# A helical minibinder against a Bacteroidota helix-turn-helix protein

The target is a helix-turn-helix protein from Bacteroidota, possibly one domain of a longer chain. The binding site takes in its N-terminal helices, the loop that follows them, the next helix and a stretch near the C-terminus. The binder is an 86-residue helical miniprotein.

Target sequence: MSTVTVQVIKTEADYQEALRRLRQLLNAPQDTPEGDEADVLTLLITAYEDKHVHIEPADPVEVIKLAMDQKDLKQADLAPYMGGRTRVSEVLNRKRGLTKSMIISLSKAFDIPVEALMPKV

Starting binder sequence: MSKFEELMAGVSSRIAEKREELREAESPEEREFIEQFIGLLAQVKYNPKIRERLKEKLDNATDEEVEEFYEDLRVKEFVLKKKLAR

The structures and outcomes below all come from computation, and none has been confirmed by experiment.

In the starting complex, binder helices 1 to 3 and the loop before helix 3 meet target residues I55 to L66 and D111 to A116. Binder helix 4 lies along the target's N-terminal helices, from Y15 to D50. Each mutant is built on the running best, initially the starting design, and compared with it.

## Helix 2 and its neighbours

Q43N leaves predicted binding about the same. Binder Q43, in helix 2, packs against target P57 and hydrogen-bonds to the backbone of target A58. Asparagine keeps the amide on a chain one carbon shorter, preserving the hydrogen bond but losing the packing, which therefore seems dispensable. Like every tie here, this mutant is not carried forward.

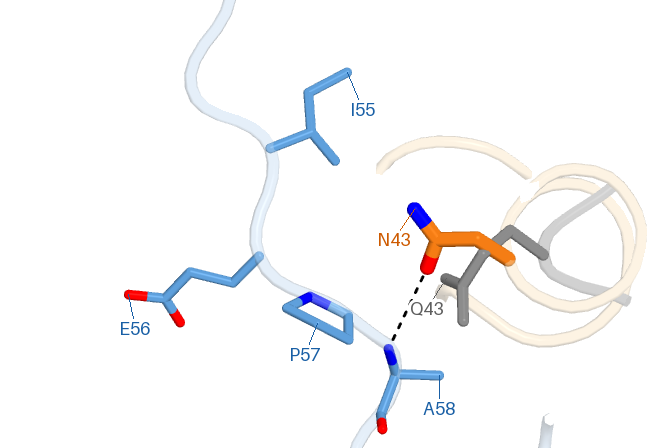
Q43N beside target I55, E56, P57 and A58, with the old side chain in gray, the new one in orange and target residues in blue. Only one of the repeated predictions is pictured each time, with dashes for its possible hydrogen bonds; a bond that most other predictions lack is treated as absent in the text.

Q43L+Y46V+R51T underperforms in silico. Leucine removes the amide at binder position 43. Valine is much smaller than binder Y46, whose ring rests on target V63, I112, P113 and A116, and threonine shortens the helix 3 side chain that lies against target L66. Lost packing and hydrogen bonding are plausible causes, but the mutant has no reliable modelled placement, and the replacements cannot be judged separately.

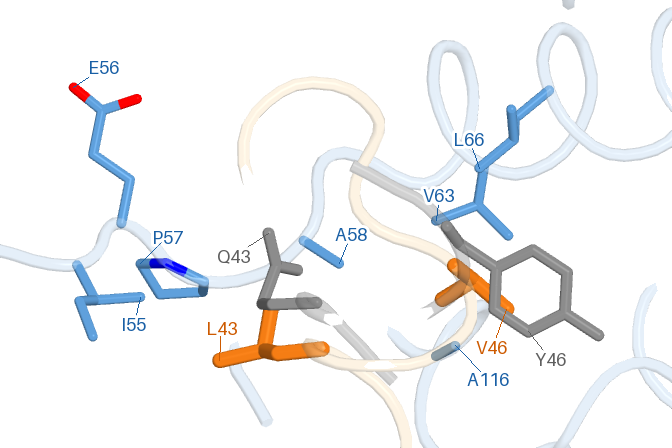
Y46V and Q43L, with target I55 to A58, V63, L66 and A116.

With I15M+P48L+I50M, predicted binding is weaker. Binder I15, in helix 1, sits against target P113, while P48 and I50, at the start of helix 3, meet target E62 and I55. All three positions stay hydrophobic but become more flexible, so shape may matter here. The model cannot place this mutant with confidence, which leaves that idea untested.

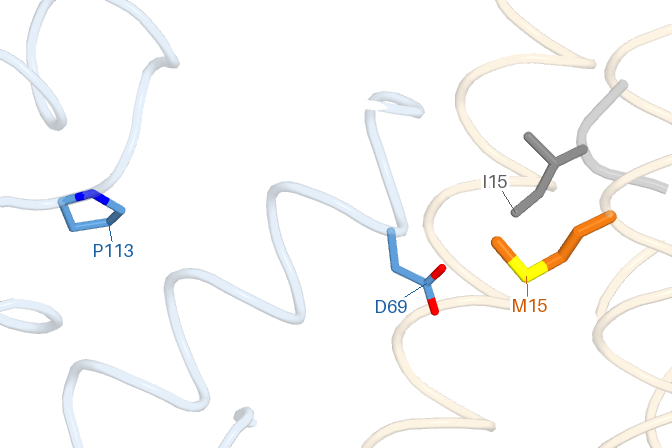
I15M near target D69 and P113.

Q43R scores below the running best. No trustworthy arrangement emerges to show what becomes of the hydrogen bond to target A58. Since asparagine is tolerated, a reasonable inference is that this spot against the target's loop suits a modest, neutral amide better than a long, charged side chain.

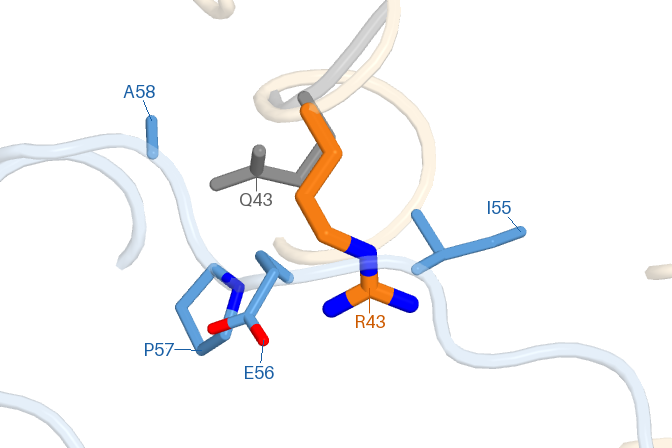
Q43R alongside target I55, E56, P57 and A58.

K45Y scores level with the running best. Binder K45, in helix 2, only grazes target L66 and Q70, whereas tyrosine packs against Q70 and hydrogen-bonds to it. Elsewhere, binder R19 gains a hydrogen bond to the target D111 backbone and binder I38 reaches target P113. However, binder E35 comes close to the like-charged target E115, and binder K83 loses its salt bridge to target D50. These changes may cancel.

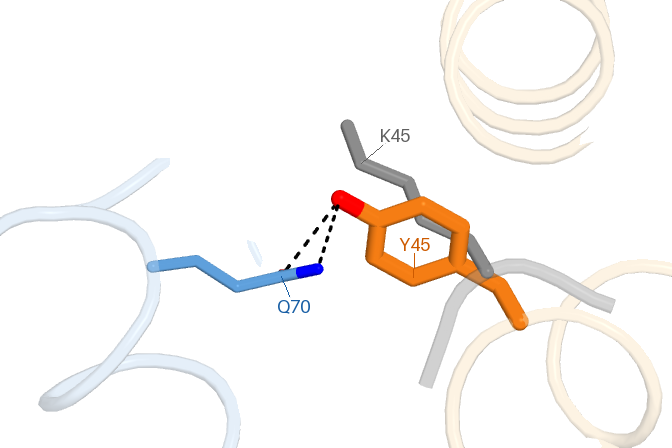
K45Y next to target Q70.

## Helix 4 and the other side of the site

K76P weakens predicted binding. Binder K76, in helix 4, hydrogen-bonds to target Y15 and forms a salt bridge with target E49. Proline can do neither, and it also lacks the backbone NH that a helix needs. Distortion of helix 4 is a likely cause, although the modelled complex is too uncertain to show it.

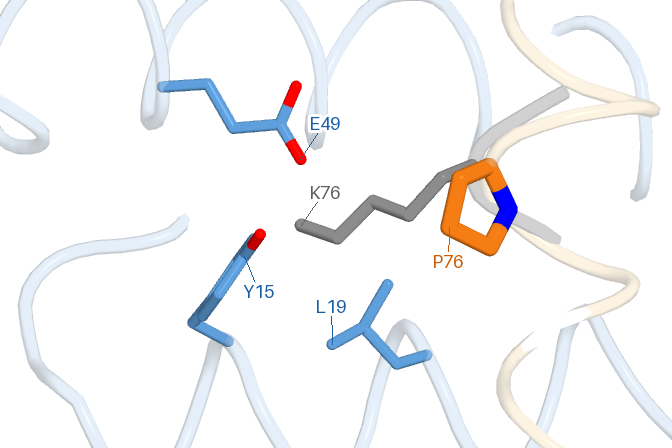
K76P with target Y15, L19 and E49.

Q43K+Y46R+E71S scores far below the running best. It swaps the amide at binder position 43 for a positive charge, puts another where Y46 meets a hydrophobic patch, and shortens E71, the helix 4 residue lying against target R23. Burying a charge among nonpolar side chains is usually costly. That is one possible explanation, but no dependable complex is predicted and any of the replacements could contribute.

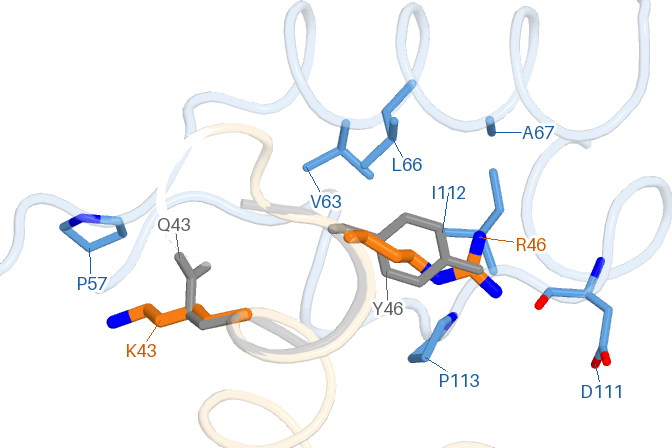
Y46R and Q43K laid onto the earlier design's pose, with target P57, V63, L66, A67 and D111 to P113.

R19H+E35N+N47V underperforms in silico. Binder R19, in helix 1, forms a salt bridge with target D111, and binder E35, in helix 2, only brushes target E115. Binder N47, in the loop, hydrogen-bonds to the target E56 backbone and packs on A58. Valine has no polar group to replace that amide, making it a suspect, though the mutant's placement is unresolved and the other replacements may matter too.

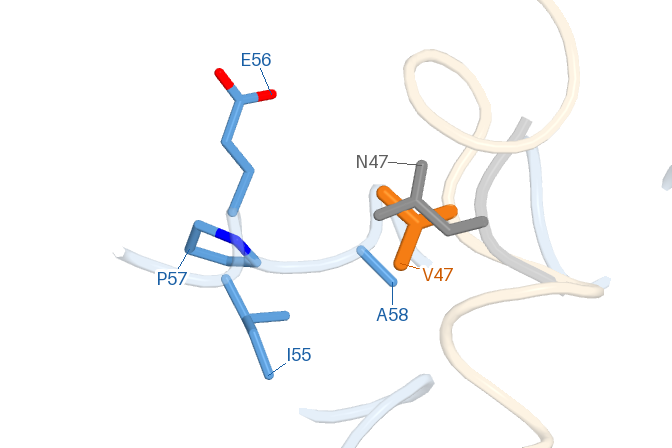
N47V beside target I55, E56, P57 and A58.

For K81R, predicted binding is essentially unchanged. Neither lysine nor arginine at this helix 4 position makes a lasting contact with the target, so exchanging one positive side chain for another would be expected to do little.

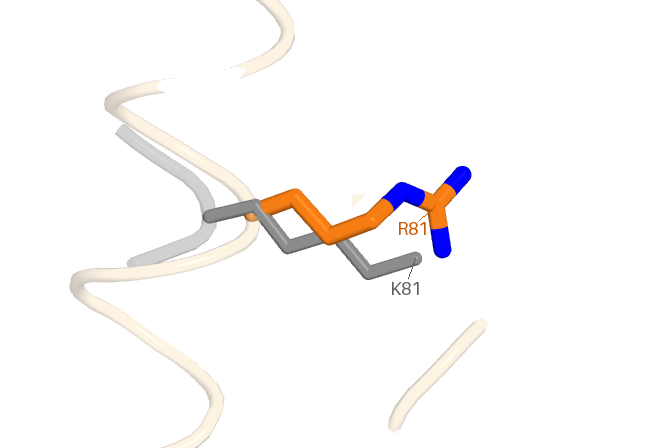
K81R, with no target residue close enough to be drawn.

## Around target Q70, L26 and E115

G39F+K45M+R51Q outperforms the running best in silico and takes its place. Binder G39, in helix 2, hardly reaches target E115, while phenylalanine provides a ring that packs on target P57. Binder M45 grazes target L66 and Q70 much as lysine does. Binder Q51 keeps the arginine's packing on L66 and adds a hydrogen bond to Q70.

Nearby, binder Y46 gains contact with target A67, and binder R19 switches its salt bridge from target D111 to E115. Added packing and the new hydrogen bond may both help, but no replacement can take the credit alone.

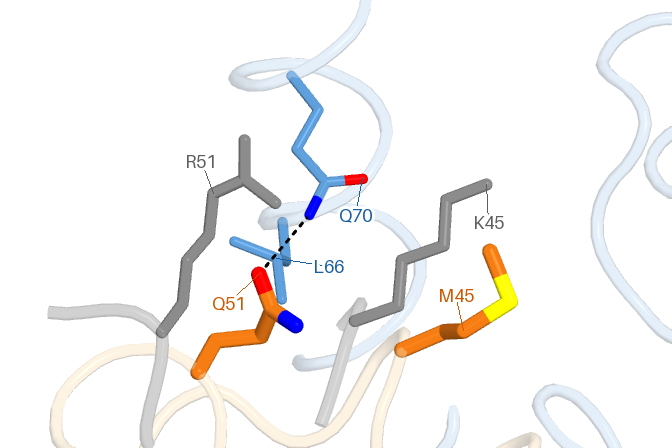
R51Q and K45M with target L66 and Q70.

R74A neither raises nor lowers predicted binding appreciably. Binder R74, in helix 4, packs against target L26, which alanine scarcely reaches. The contact appears expendable, perhaps because binder V75 and F78 also cover that leucine.

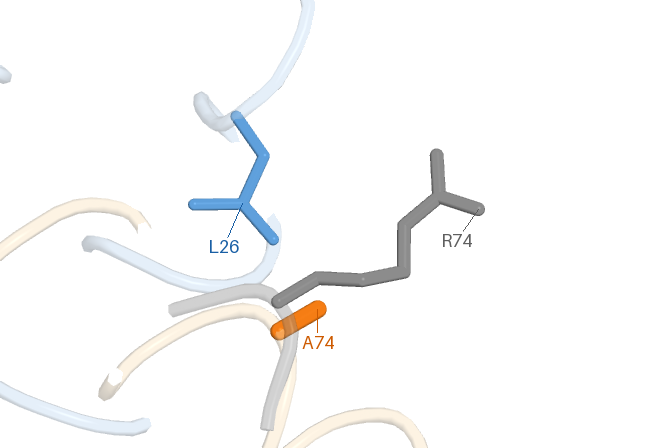
R74A near target L26.

F39Q+M45Q+K76E scores about the same as the running best. Binder Q39 gives up the ring's packing on target P57 and only skims target E115, P119 and K120. Binder Q45 makes a hydrogen bond with target Q70 involving the backbone. Binder E76 loses the lysine's bonds to target Y15 and E49, and sets a negative charge beside E49.

Compensation is possible, but neither F39 nor K76 looks essential. This also suggests that K76P suffers more from proline's effect on the helix than from the missing salt bridge.

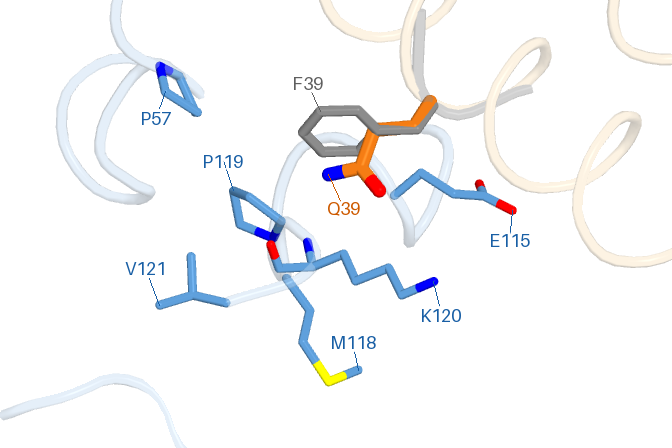
F39Q with target P57, E115 and M118 to V121.

With R19Q, predicted binding is stronger, and the mutant becomes the running best. Binder R19 loses its salt bridge to target E115, and the glutamine only brushes target P113. Binder Y46 moves off target P113 and A116 and gains Q70, while binder P48 leaves target E62. These contacts do not readily explain the gain. The shorter, neutral side chain may let the binder settle differently.

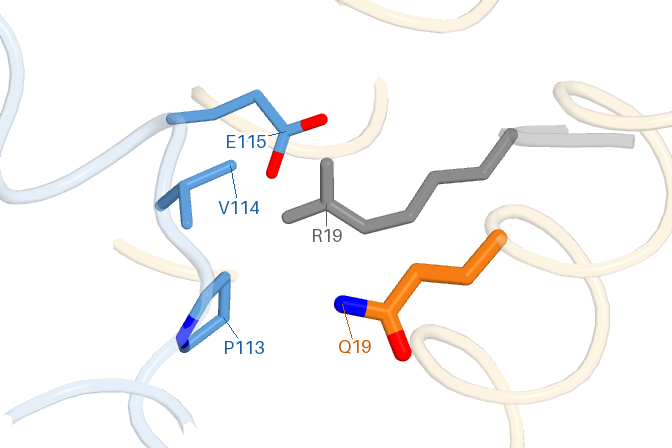
R19Q beside target P113, V114 and E115.

## The loop, helix 3 and the flanking helices

F39W+N47F+P48W underperforms in silico by a wide margin. In the running best, binder F39 packs on target P57 and E115, N47 hydrogen-bonds to the target E56 backbone, and P48 rests on target L66. All three become bulkier, and position 47 loses its amide. Crowding or a reshaped binder loop could be responsible, but there is no credible placement from which to tell.

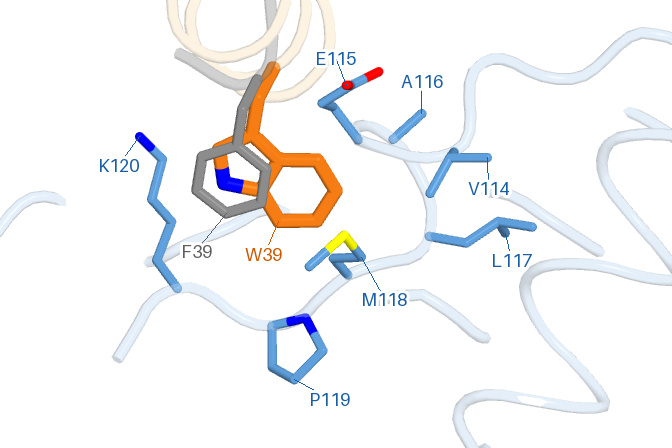
F39W with the target stretch from V114 to K120.

K49R scores above the running best and is carried forward. Binder K49, in helix 3, simply packs against target I55. Arginine instead packs on target E56, hydrogen-bonds to the backbone of E56 and P57, and forms a salt bridge with target E62. The charge is unchanged, so the gain probably comes from the guanidinium group, whose several donors can engage backbone carbonyls and a carboxylate together. Predicted binding improves even though binder Q51 loses its hydrogen bond to target Q70.

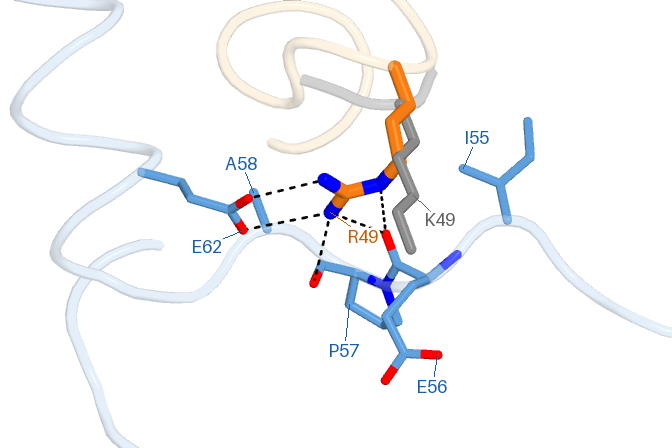
K49R with target I55 to A58 and E62.

Q19R, which restores the original residue, makes predicted binding weaker. Arginine regains the salt bridge to target E115, binder Y46 returns to target P113, and binder E35 no longer sits close to E115, while binder I38 loses its packing on P113. Most of this looks favorable, so the contacts again offer little explanation. Still, the comparison in both directions favors glutamine, showing that a modelled salt bridge need not be a net benefit.

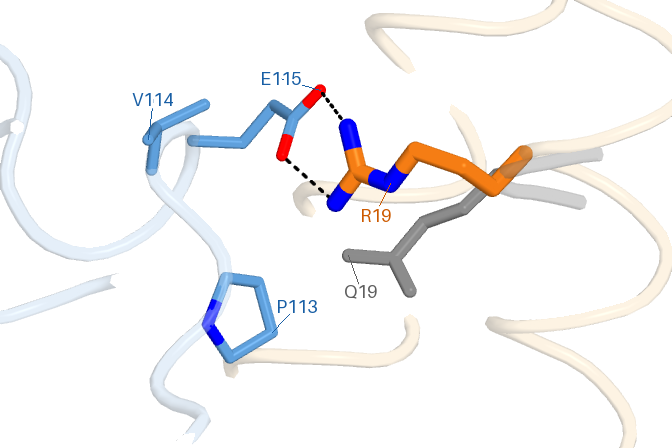
Q19R near target P113, V114 and E115.

R74A, now made on the newer running best, again leaves predicted binding about the same. Here both arginine and alanine make only marginal contact with target L26. A salt bridge appears between binder E68 and target R20 without an evident benefit, and position 74 still seems peripheral.

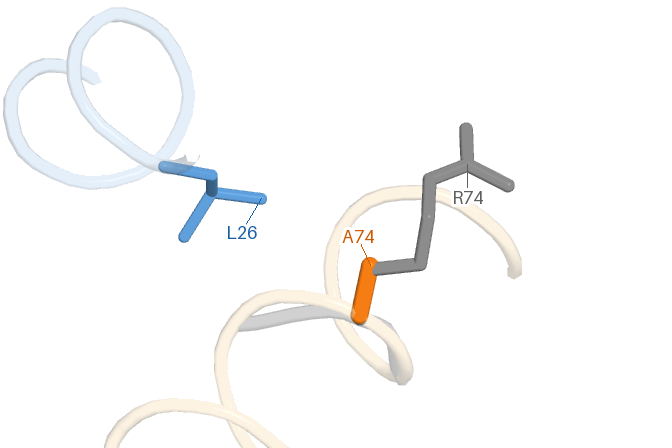
R74A on the newer design, beside target L26.

N47Y+E71D+V75W scores far below the running best. Tyrosine replaces the binder amide that meets the target E56 backbone, and aspartate shortens the side chain against target R23. Tryptophan brings a large double ring to where binder V75 nestles against target L22, R23 and L26. Overfilling that space is plausible, but the complex is too uncertain to single out a cause.

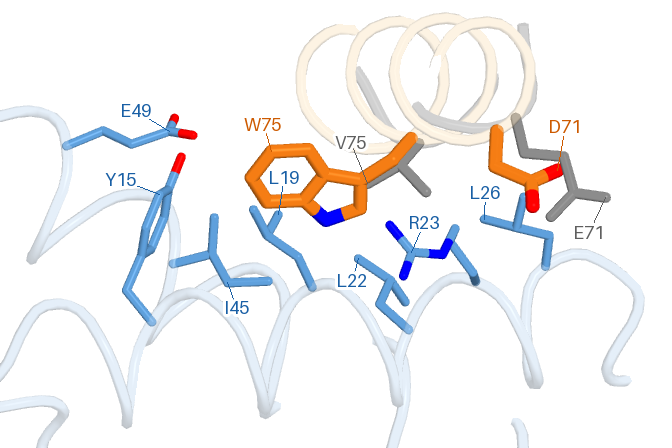
V75W and E71D laid onto the earlier design's pose, with target Y15, L19, L22, R23, L26, I45 and E49.

## The assembled interface

The best design overall carries R19Q+G39F+K45M+K49R+R51Q. Its predicted binding is far stronger than that of the starting design, and its interface is modelled with confidence.

Final binder sequence: MSKFEELMAGVSSRIAEKQEELREAESPEEREFIEQFIFLLAQVMYNPRIQERLKEKLDNATDEEVEEFYEDLRVKEFVLKKKLAR

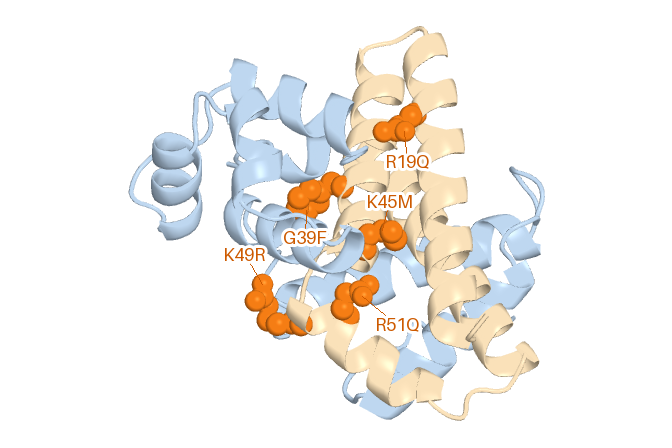
The whole final complex, with the target in pale blue, the binder in pale orange and side chains that differ from the start as orange spheres.

## What this target wants from a binder

At the target's E56 to A58 loop, the predictions favor side chains that hydrogen-bond to backbone: a neutral amide at binder position 43, asparagine at 47, and arginine at 49, which also pairs with target E62. The evidence for 43 and 49 comes from single replacements, while that for 47 comes only from combinations.

Around this, the final model relies on packing. Binder Y46 covers target V63, A67 and Q70, P48 and Q51 meet L66, I50 meets I55, and I15, I38 and A42 gather around P113. Glutamine is favored over arginine at binder position 19. F39, M45 and Q51 help as a group, though 39 and 45 tolerate alternatives.

On helix 4, the model places hydrophobic V75, F78 and V79 against target L22, L26, A38 and T42. Acidic binder E68 and D72 pair with target R23, and basic K82 and K83 with target D39 and D50. These contacts are not individually tested. Binder positions 74 and 81 appear permissive.

The predictions argue against proline at binder position 76 and arginine at 19 or 43. Less directly, they disfavor a small or charged residue at 46, loss of the amide at 47, and bulky aromatics at 47, 48 or 75.